# Nanobody substitutions against UPF0311 protein TK50_14375

The target was UPF0311 protein TK50_14375, from Actinomycetes.

Target sequence: MDLEFEARCTAQLKSPLMVGAGPMGIRMVFQVVEGELSGPRIKARVVGAGADWVLVGSDNWARMDVRAQFETEDGAVLYAQYHGLIEMNDATVRALAEGTPTEFTDHYFRITPRLETGGEGYEWVNQALFVGQGRFLPGLGLEYEIYRIV

Starting nanobody: DVQLVESGGGLVQPGGSLRLSCAASGRTFSKYPMGWFRQAPGKAREFVVAIAPGGITFDAVSLEGRFTISRDNAKNTVYLQINSLRPEDTAVYYCASADLRNFLNPQRPEEYDYWGQGTLVTVSS

The two are predicted to dock like this:
């Protein structure tokens, strides 16, 4: 089983809505302001609503639960849904608190995207599993490298 | 020693606006999360809003975005803009400062290490 690079994703988030500490952990909701997918077969931008319903557990790891959609340059809409796991180490906490970037090697930050579309020429995403790694960009920015499992 | 001093409270009419200030001394306040809390007579201290060093803000959803935090690092001062004031907003407003790790739990008063003495806001009924 191998990985094939498919796209780089960048996104900018809003300051979170705090649900706060409940029986499931600390819940925060980060709305997506803008984002872009760029790769050999996909070039698209975030459209409409999108958010990450983050849960920080008692183990001090953040669990991502994201839904968003992207419109390609030729008008197809890709629905994206993914989970992720983020190590809340010192580098991550500082980056989020201070709005400073990280490198991919500073933390464990992994995502499991799924893509779905009815768009012509993009049907191949419906039969693919993806994984990715993430890092923080300035502000509340994110960058993912997204790979297809082959 | 860290000291936080709130000012700008007073009597206001319903629907009015007010801007509170919190002057900080004794630490480089730009490196720490800052928060505003309020306490109405006979009630528990309630989270209003917080700001992380990088400018990320955390709002109490129940306050419907009427409360906006900002900071001026050059003046070592944090502000609370309160809009569309209601009689229910009558309370003593407190400024607080926490360690960096505590920004994940900004709504919890026990996560803050330093507190001001408070400034009273009264909204006439």
């Amino acid at each position: 089983m191998d990985l094939e690079f498919e796209a780089r994703c960048t996104a900018q988030l809003k300051s979170p809505l705090m649900v706060g500490a409940g029986p499931m952990g600390i819940r925060m909701v980060f709305q997506v302001v803008e984002g872009e997918l760029s790769g050999p077969r996909i070039k698209a931008r975030v459209v409409g609503a999108g958010a990450d319903w983050v849960l920080v557990g008692s183990d001090n790891w953040a669990r991502m639960d994201v839904r968003a959609q992207f419109e390609t340059e030729d008008g197809a809409v890709l629905y994206a849904q993914y989970h992720g796991l983020i190590e809340m180490n010192d580098a991550t906490v500082r980056a989020l608190a201070e709005g400073t970037p990280t490198e991919f090697t500073d933390h464990y930050f992994r995502i499991t995207p799924r893509l779905e579309t009815g768009g012509e020429g993009y049907e191949w995403v419906n039969q693919a599993l993806f994984v990715g790694q993430g890092r923080f960009l300035p502000g509340l920015g994110l960058e993912y490298e997204i790979y297809r499992i082959v | 020693d860290v000291q936080l001093v709130e000012s700008g409270g007073g009597l206001v009419q319903p629907g009015g606006s007010l801007r509170l200030s919190c002057a900080a001394s004794g630490r480089t306040f730009s490196k720490y999360p800052m928060g505003w809390f309020r306490q109405a007579p006979g009630k528990a201290r309630e989270f209003v809003v917080a700001i992380a060093p990088g400018g990320i803000t955390f709002d109490a959803v129940s306050l419907e975005g009427r409360f906006t935090i900002s900071r001026d690092n050059a003046k070592n001062t944090v502000y609370l803009q309160i809009n569309s004031l209601r009689p229910e907003d009558t309370a003593v407003y407190y400024c607080a400062s926490a360690d960096l790790r505590n920004f994940l739990n900004p709504q919890r008063p026990e996560e803050y290490d330093y507190w001001g003495q408070g400034t009273l806001v009264t909204v006439s009924s």

All structures and effects on binding here were computed predictions, presumably reasonable guesses rather than measurements.

## N to S at position 102, F to L at position 103

In the binder's CDR3 (numbered sequentially along the chain), N102 had no steady contact, while F103 lay against target helix residues V93, L96 and A97. Predicted affinity increased, and both substitutions were kept.

S102 stayed free and L103 retained only A97, but binder F58 gained target M28, and binder V61 gained target M18. The smaller side chain may have let the nanobody settle closer elsewhere.

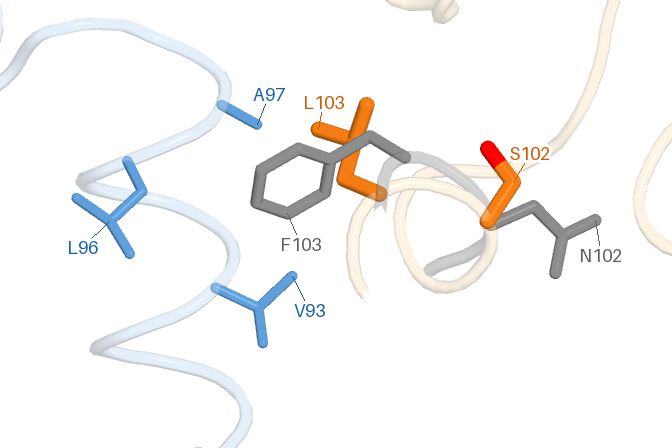
N to S at position 102 and F to L at position 103 near target V93, L96 and A97, with old side chains gray, new ones orange and target residues blue. These views use one predicted model apiece and draw its polar contacts as dashes; the text follows the consensus of the predictions, so the two can differ.

## A to F at position 52, I to E at position 56

In CDR2, A52 touched target A97, and I56 touched target L96 and L140. This candidate scored far below the best design so far and had no reliable pose. Crowding at A97 or a charge beside the leucines could have been responsible.

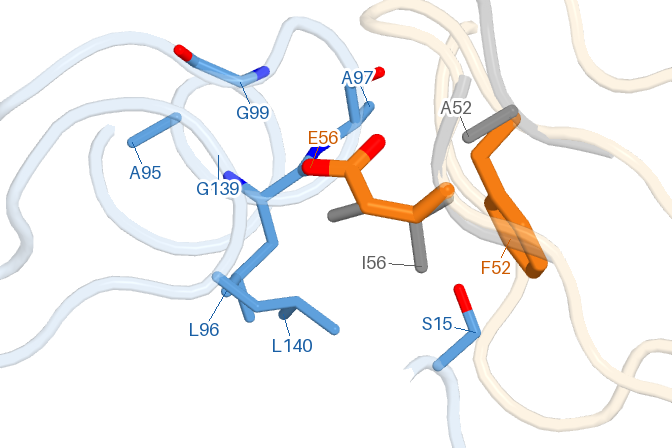
Substitutions to F52 and E56, overlaid on the earlier pose near target L96, A97 and L140.

## A to M at position 52, L to W at position 104, N to W at position 105

Binder A52 met target A97, L104 met target N60 and M88, and N105 met target I26. Computed binding went down sharply. The binder could not be placed confidently, perhaps because the larger side chains lacked room.

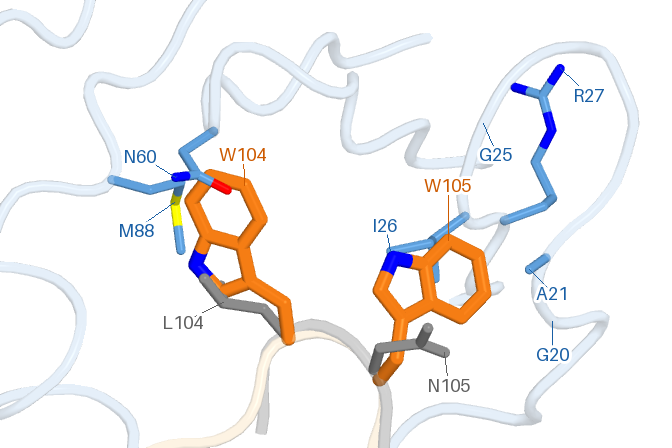
Substitutions to W104 and W105, overlaid on the earlier pose near target I26, N60 and M88.

## I to W at position 56, L to F at position 100, N to P at position 105

Binder I56 rested on target L96 and L140, L100 on target A97, and N105 on target I26. The calculation strongly disfavored the combination and gave no dependable pose. Aromatic bulk may have fitted poorly, or proline may have bent CDR3.

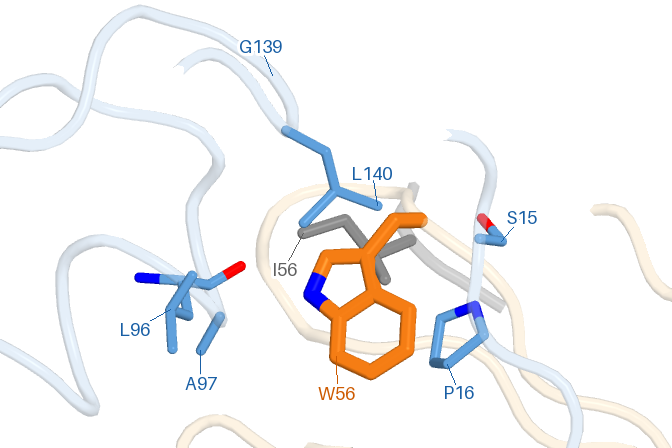
Substitution to W56, overlaid on the earlier pose near target L96 and L140.

## I to G at position 56, D to R at position 59

Binder I56 covered target L96 and L140, while D59 formed backbone hydrogen bonds with target P16 and M18. The modelled interaction got much weaker, and the pose became uncertain. Glycine removed a hydrophobic side chain, and arginine possibly disturbed the backbone pairing.

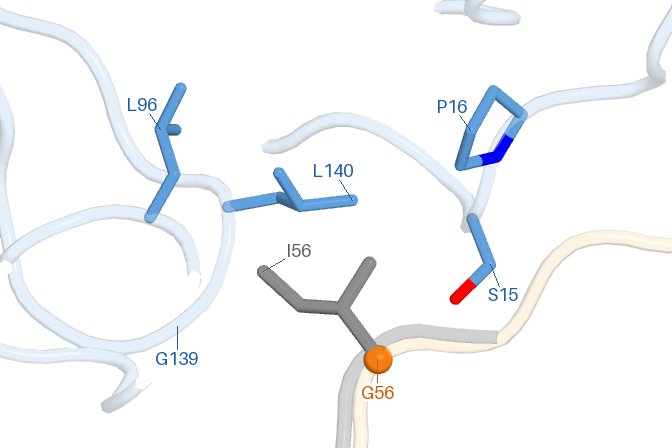
Substitution to G56, overlaid on the earlier pose near target L96 and L140.

## L to N at position 103, L to M at position 104

Binder L103 contacted target A97, and L104 contacted target N60 and M88. Predicted affinity decreased steeply, with no trustworthy placement. A polar amide and a more flexible methionine may have suited this largely nonpolar surface less well than leucines.

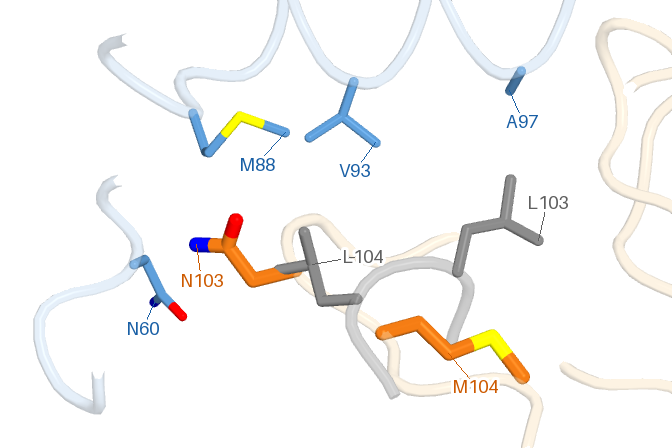
Substitutions to N103 and M104, overlaid on the earlier pose near target M88 and A97.

## L to R at position 104, Q to E at position 107

Binder L104 sat against target N60 and M88, and Q107 against target G20. The candidate scored far below the best design so far. No clear pose emerged, but the cost of burying new charges was a plausible cause.

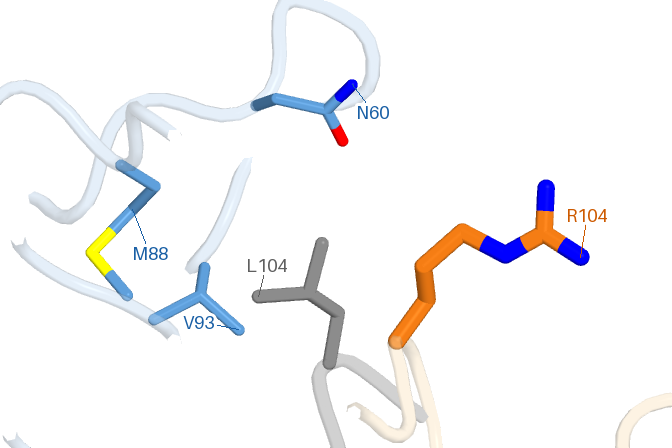
Substitution to R104, overlaid on the earlier pose near target N60, M88 and V93.

## G to L at position 54, Q to R at position 107

Binder G54 shared a backbone hydrogen bond with target A97, and Q107 touched target G20. Computed binding fell a long way, leaving the pose unresolved. Such a close backbone approach may have needed glycine, although arginine could also have contributed.

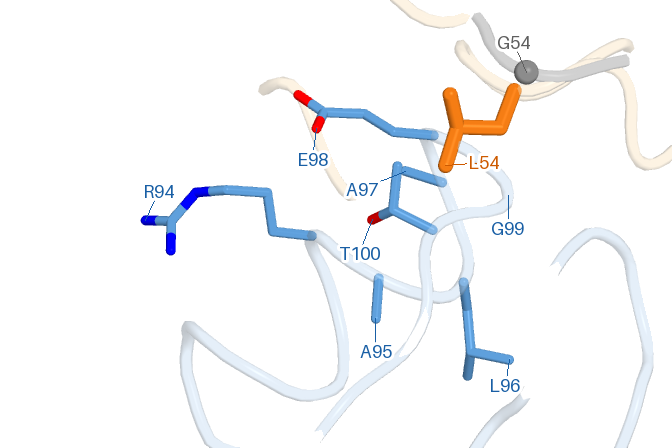
Substitution to L54, overlaid on the earlier pose near target L96, A97 and E98.

## L to I at position 104, P to V at position 106, Q to D at position 107

Binder L104 lay against target N60 and M88, P106 against target M18, and Q107 against target G20. The calculation favored this candidate, which became the best design so far.

I104 now faced target I26, M28 and V56, D107 touched target M18, and V106 had no steady partner. Binder L103 gained target L96, while N105 lost target I26. Reaching a hydrophobic patch from position 104 may have helped, though no substitution was tested alone.

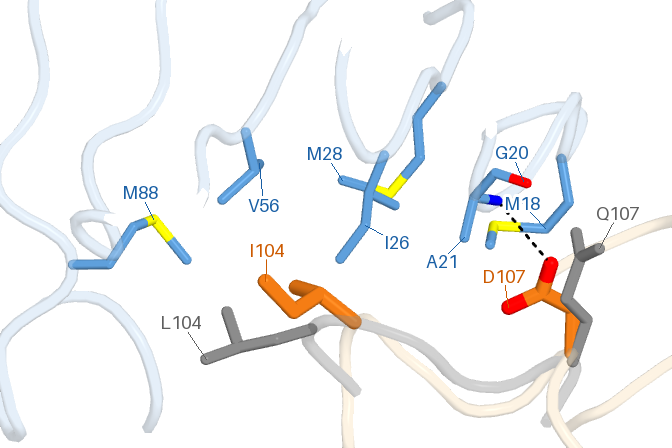
Substitutions to I104 and D107 near target M18, I26, M28 and V56.

## P to A at position 33, R to L at position 108

P33, in CDR1, made no lasting contact, and binder R108 only grazed target A21. Predicted affinity decreased, so neither substitution was kept. Neither new residue engaged the target steadily, although binder V106 gained target M18. The contacts did not explain the decline.

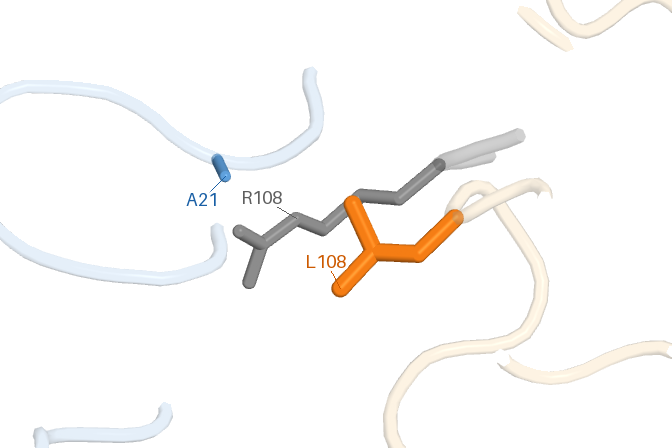
Substitution to L108 near target A21.

## I to L at position 104, D to P at position 107

Binder I104 touched target I26, M28 and V56, and D107 touched target M18. The modelled interaction got stronger, and both substitutions were carried forward.

L104 bridged target M28, V56 and M88, while P107 spread over target M18, G20 and I26. Binder L100 gained target V93, R108 settled against target A21, and N105 hydrogen-bonded to target N60. Proline's nonpolar ring plausibly suited this surface better than a carboxylate and steadied the loop, but its effect was not isolated.

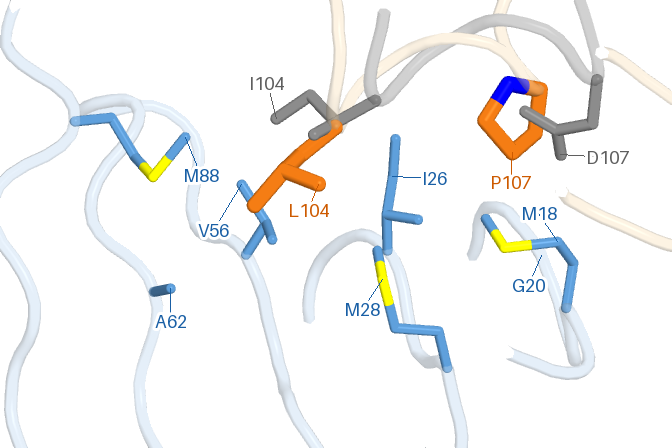
Substitutions to L104 and P107 near target M18, G20, I26, M28, V56 and M88.

## G to R at position 54, L to P at position 100, L to F at position 104

Binder G54 bonded to the backbone of target A97, L100 touched target V93 and A97, and L104 met target M28, V56 and M88. Computed binding dropped heavily, and no credible pose remained. Crowding at either enlarged position, or a proline kink, might explain it.

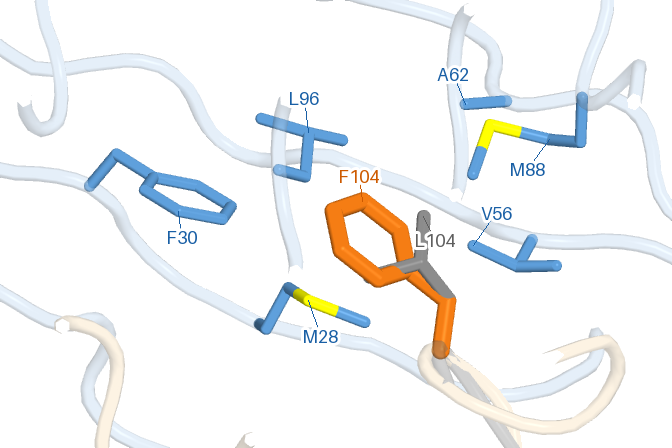
Substitution to F104 near target M28, V56 and M88.

## G to S at position 54, G to I at position 55, L to E at position 100

Target A97 was hydrogen-bonded by binder G54 and brushed by G55, while L100 covered target V93 and A97. The candidate was strongly disfavored by the calculation.

The pose shifted. I55 made a backbone hydrogen bond with target L96 and touched target G99, G139 and L140. However, S54 only skimmed the helix, E100 had no steady contact, and binder F47, A52 and I56 lost target M18, A97 and S15, respectively. The local gain apparently could not repay these wider losses.

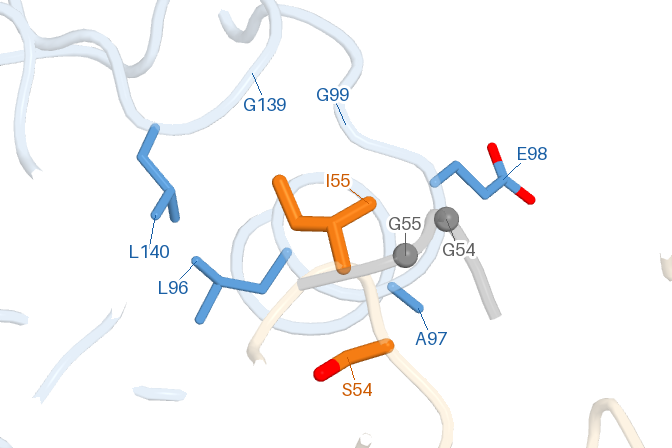
Substitutions to S54 and I55 near target L96, A97, G139 and L140.

## T to F at position 57, R to V at position 101

The backbone of binder T57 hydrogen-bonded to target S15, and R101 lightly touched target N60, D90 and V93. Predicted affinity decreased greatly. With no reliable pose the cause was unclear, though losing a positive charge near D90 may have mattered.

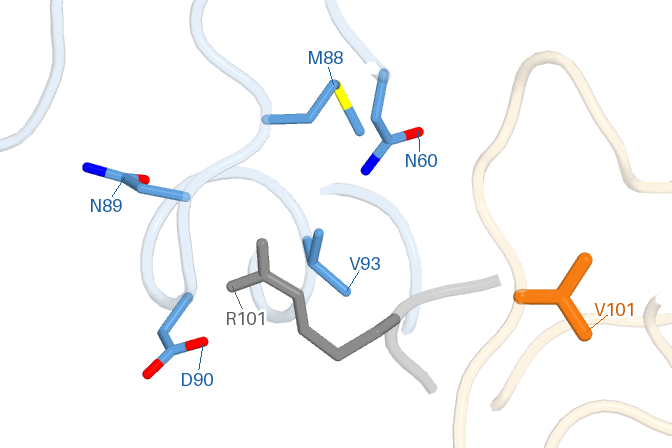
Substitution to V101, overlaid on the earlier pose near target N60, D90 and V93.

## L to P at position 104, P to D at position 107

Binder L104 nestled against target M28, V56 and M88, and P107 against target M18, G20 and I26. The pair scored far below the best design so far.

P104 made only glancing contacts, and D107 kept just M18. Binder L100 lost target V93 and A97, and N105 lost its bond to target N60, although F58 gained target M28. Since D107 had appeared in a favored candidate, proline at 104 was the likelier main cause.

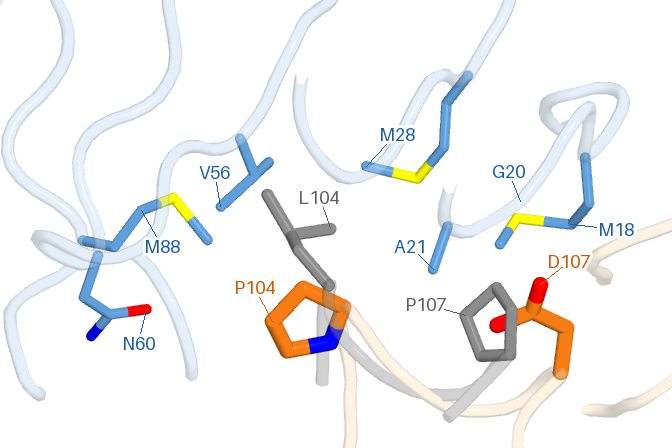
Substitutions to P104 and D107 near target M18, M28, V56 and M88.

## A to L at position 52, P to Y at position 107

Binder A52 abutted target A97, and P107 lay across target M18, G20 and I26. The modelled interaction became far weaker, without a convincing pose. Either site may have been too tight for a larger residue.

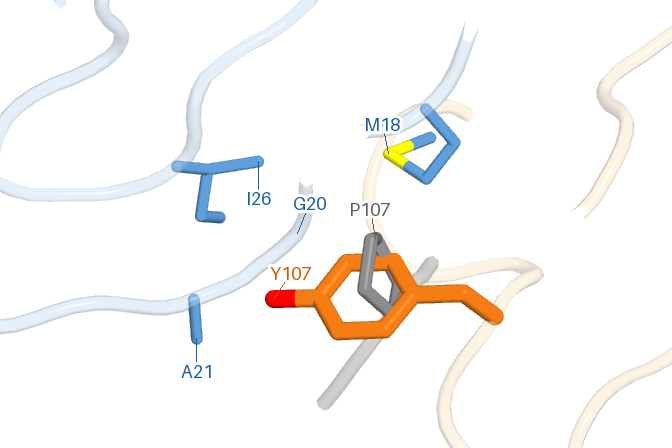
Substitution to Y107 near target M18, G20, A21 and I26.

## P to Q at position 53, R to P at position 101

Binder P53 leaned on target A97, while R101 brushed target N60, D90 and V93. Computed binding went far down, and placement was uncertain. Removing one proline and adding another could have reshaped both loops.

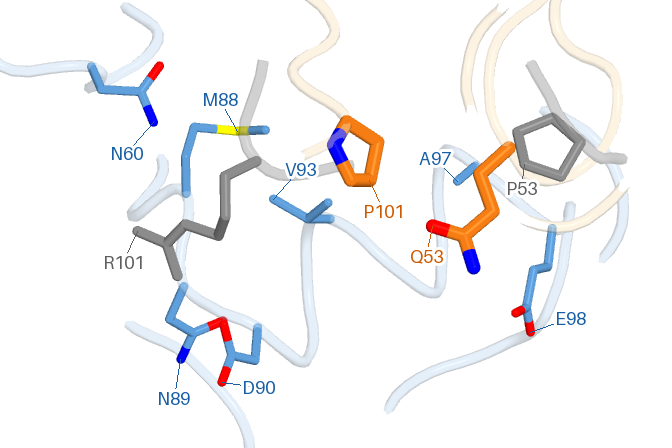
Substitutions to Q53 and P101, overlaid on the earlier pose near target D90, V93 and A97.

## P to N at position 53, F to Y at position 58

Binder P53 touched target A97, and F58 lay on target P16 and M18. Predicted affinity fell sharply, with no dependable pose. Asparagine may have loosened the CDR2 turn, or the added hydroxyl may have fitted poorly among nonpolar neighbors.

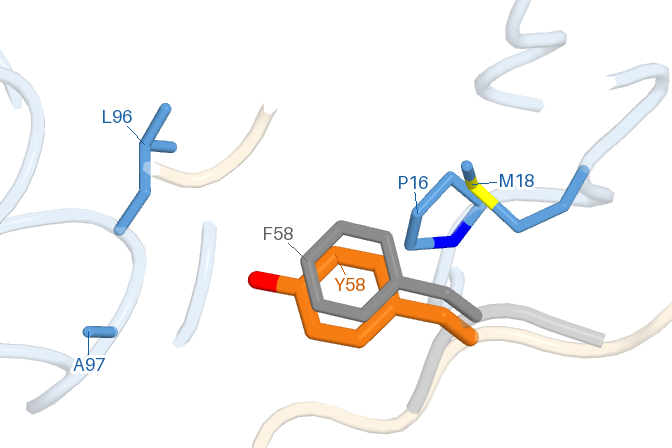
Substitution to Y58 near target P16, M18, L96 and A97.

## The resulting design and the target's preferences

The best design overall came from I to L at position 104 with D to P at position 107. It scored far above the starting nanobody, from which it differed by S102, L103, V106 and P107. Its interface was predicted with moderate confidence.

Final sequence: DVQLVESGGGLVQPGGSLRLSCAASGRTFSKYPMGWFRQAPGKAREFVVAIAPGGITFDAVSLEGRFTISRDNAKNTVYLQINSLRPEDTAVYYCASADLRSLLNVPRPEEYDYWGQGTLVTVSS

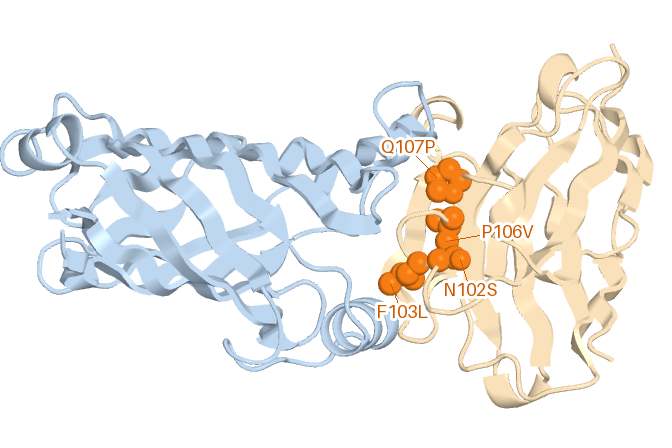
The final complex, with the target pale blue, the binder pale orange and side chains that differ from the start as orange spheres.

At the target helix bearing V93, L96 and A97, the predictions favored compact binder residues A52, P53 and G54, together with aliphatic I56, L100 and L103. Along target S15 to V19, they favored backbone hydrogen bonds from binder T57, D59 and V61, with hydrophobic F47, F58 and V61 around target M18. In CDR3, they favored leucine at 104 against target M28, V56 and M88, polar N105 bonding to target N60, and proline at 107 over target M18, G20 and I26.

The predictions disfavored candidates that enlarged binder positions 52 or 54, replaced P53, I56, L100 or R101, or put an aromatic residue, arginine, methionine or proline at 104. Because substitutions always came in groups, these preferences remained inferences about individual positions.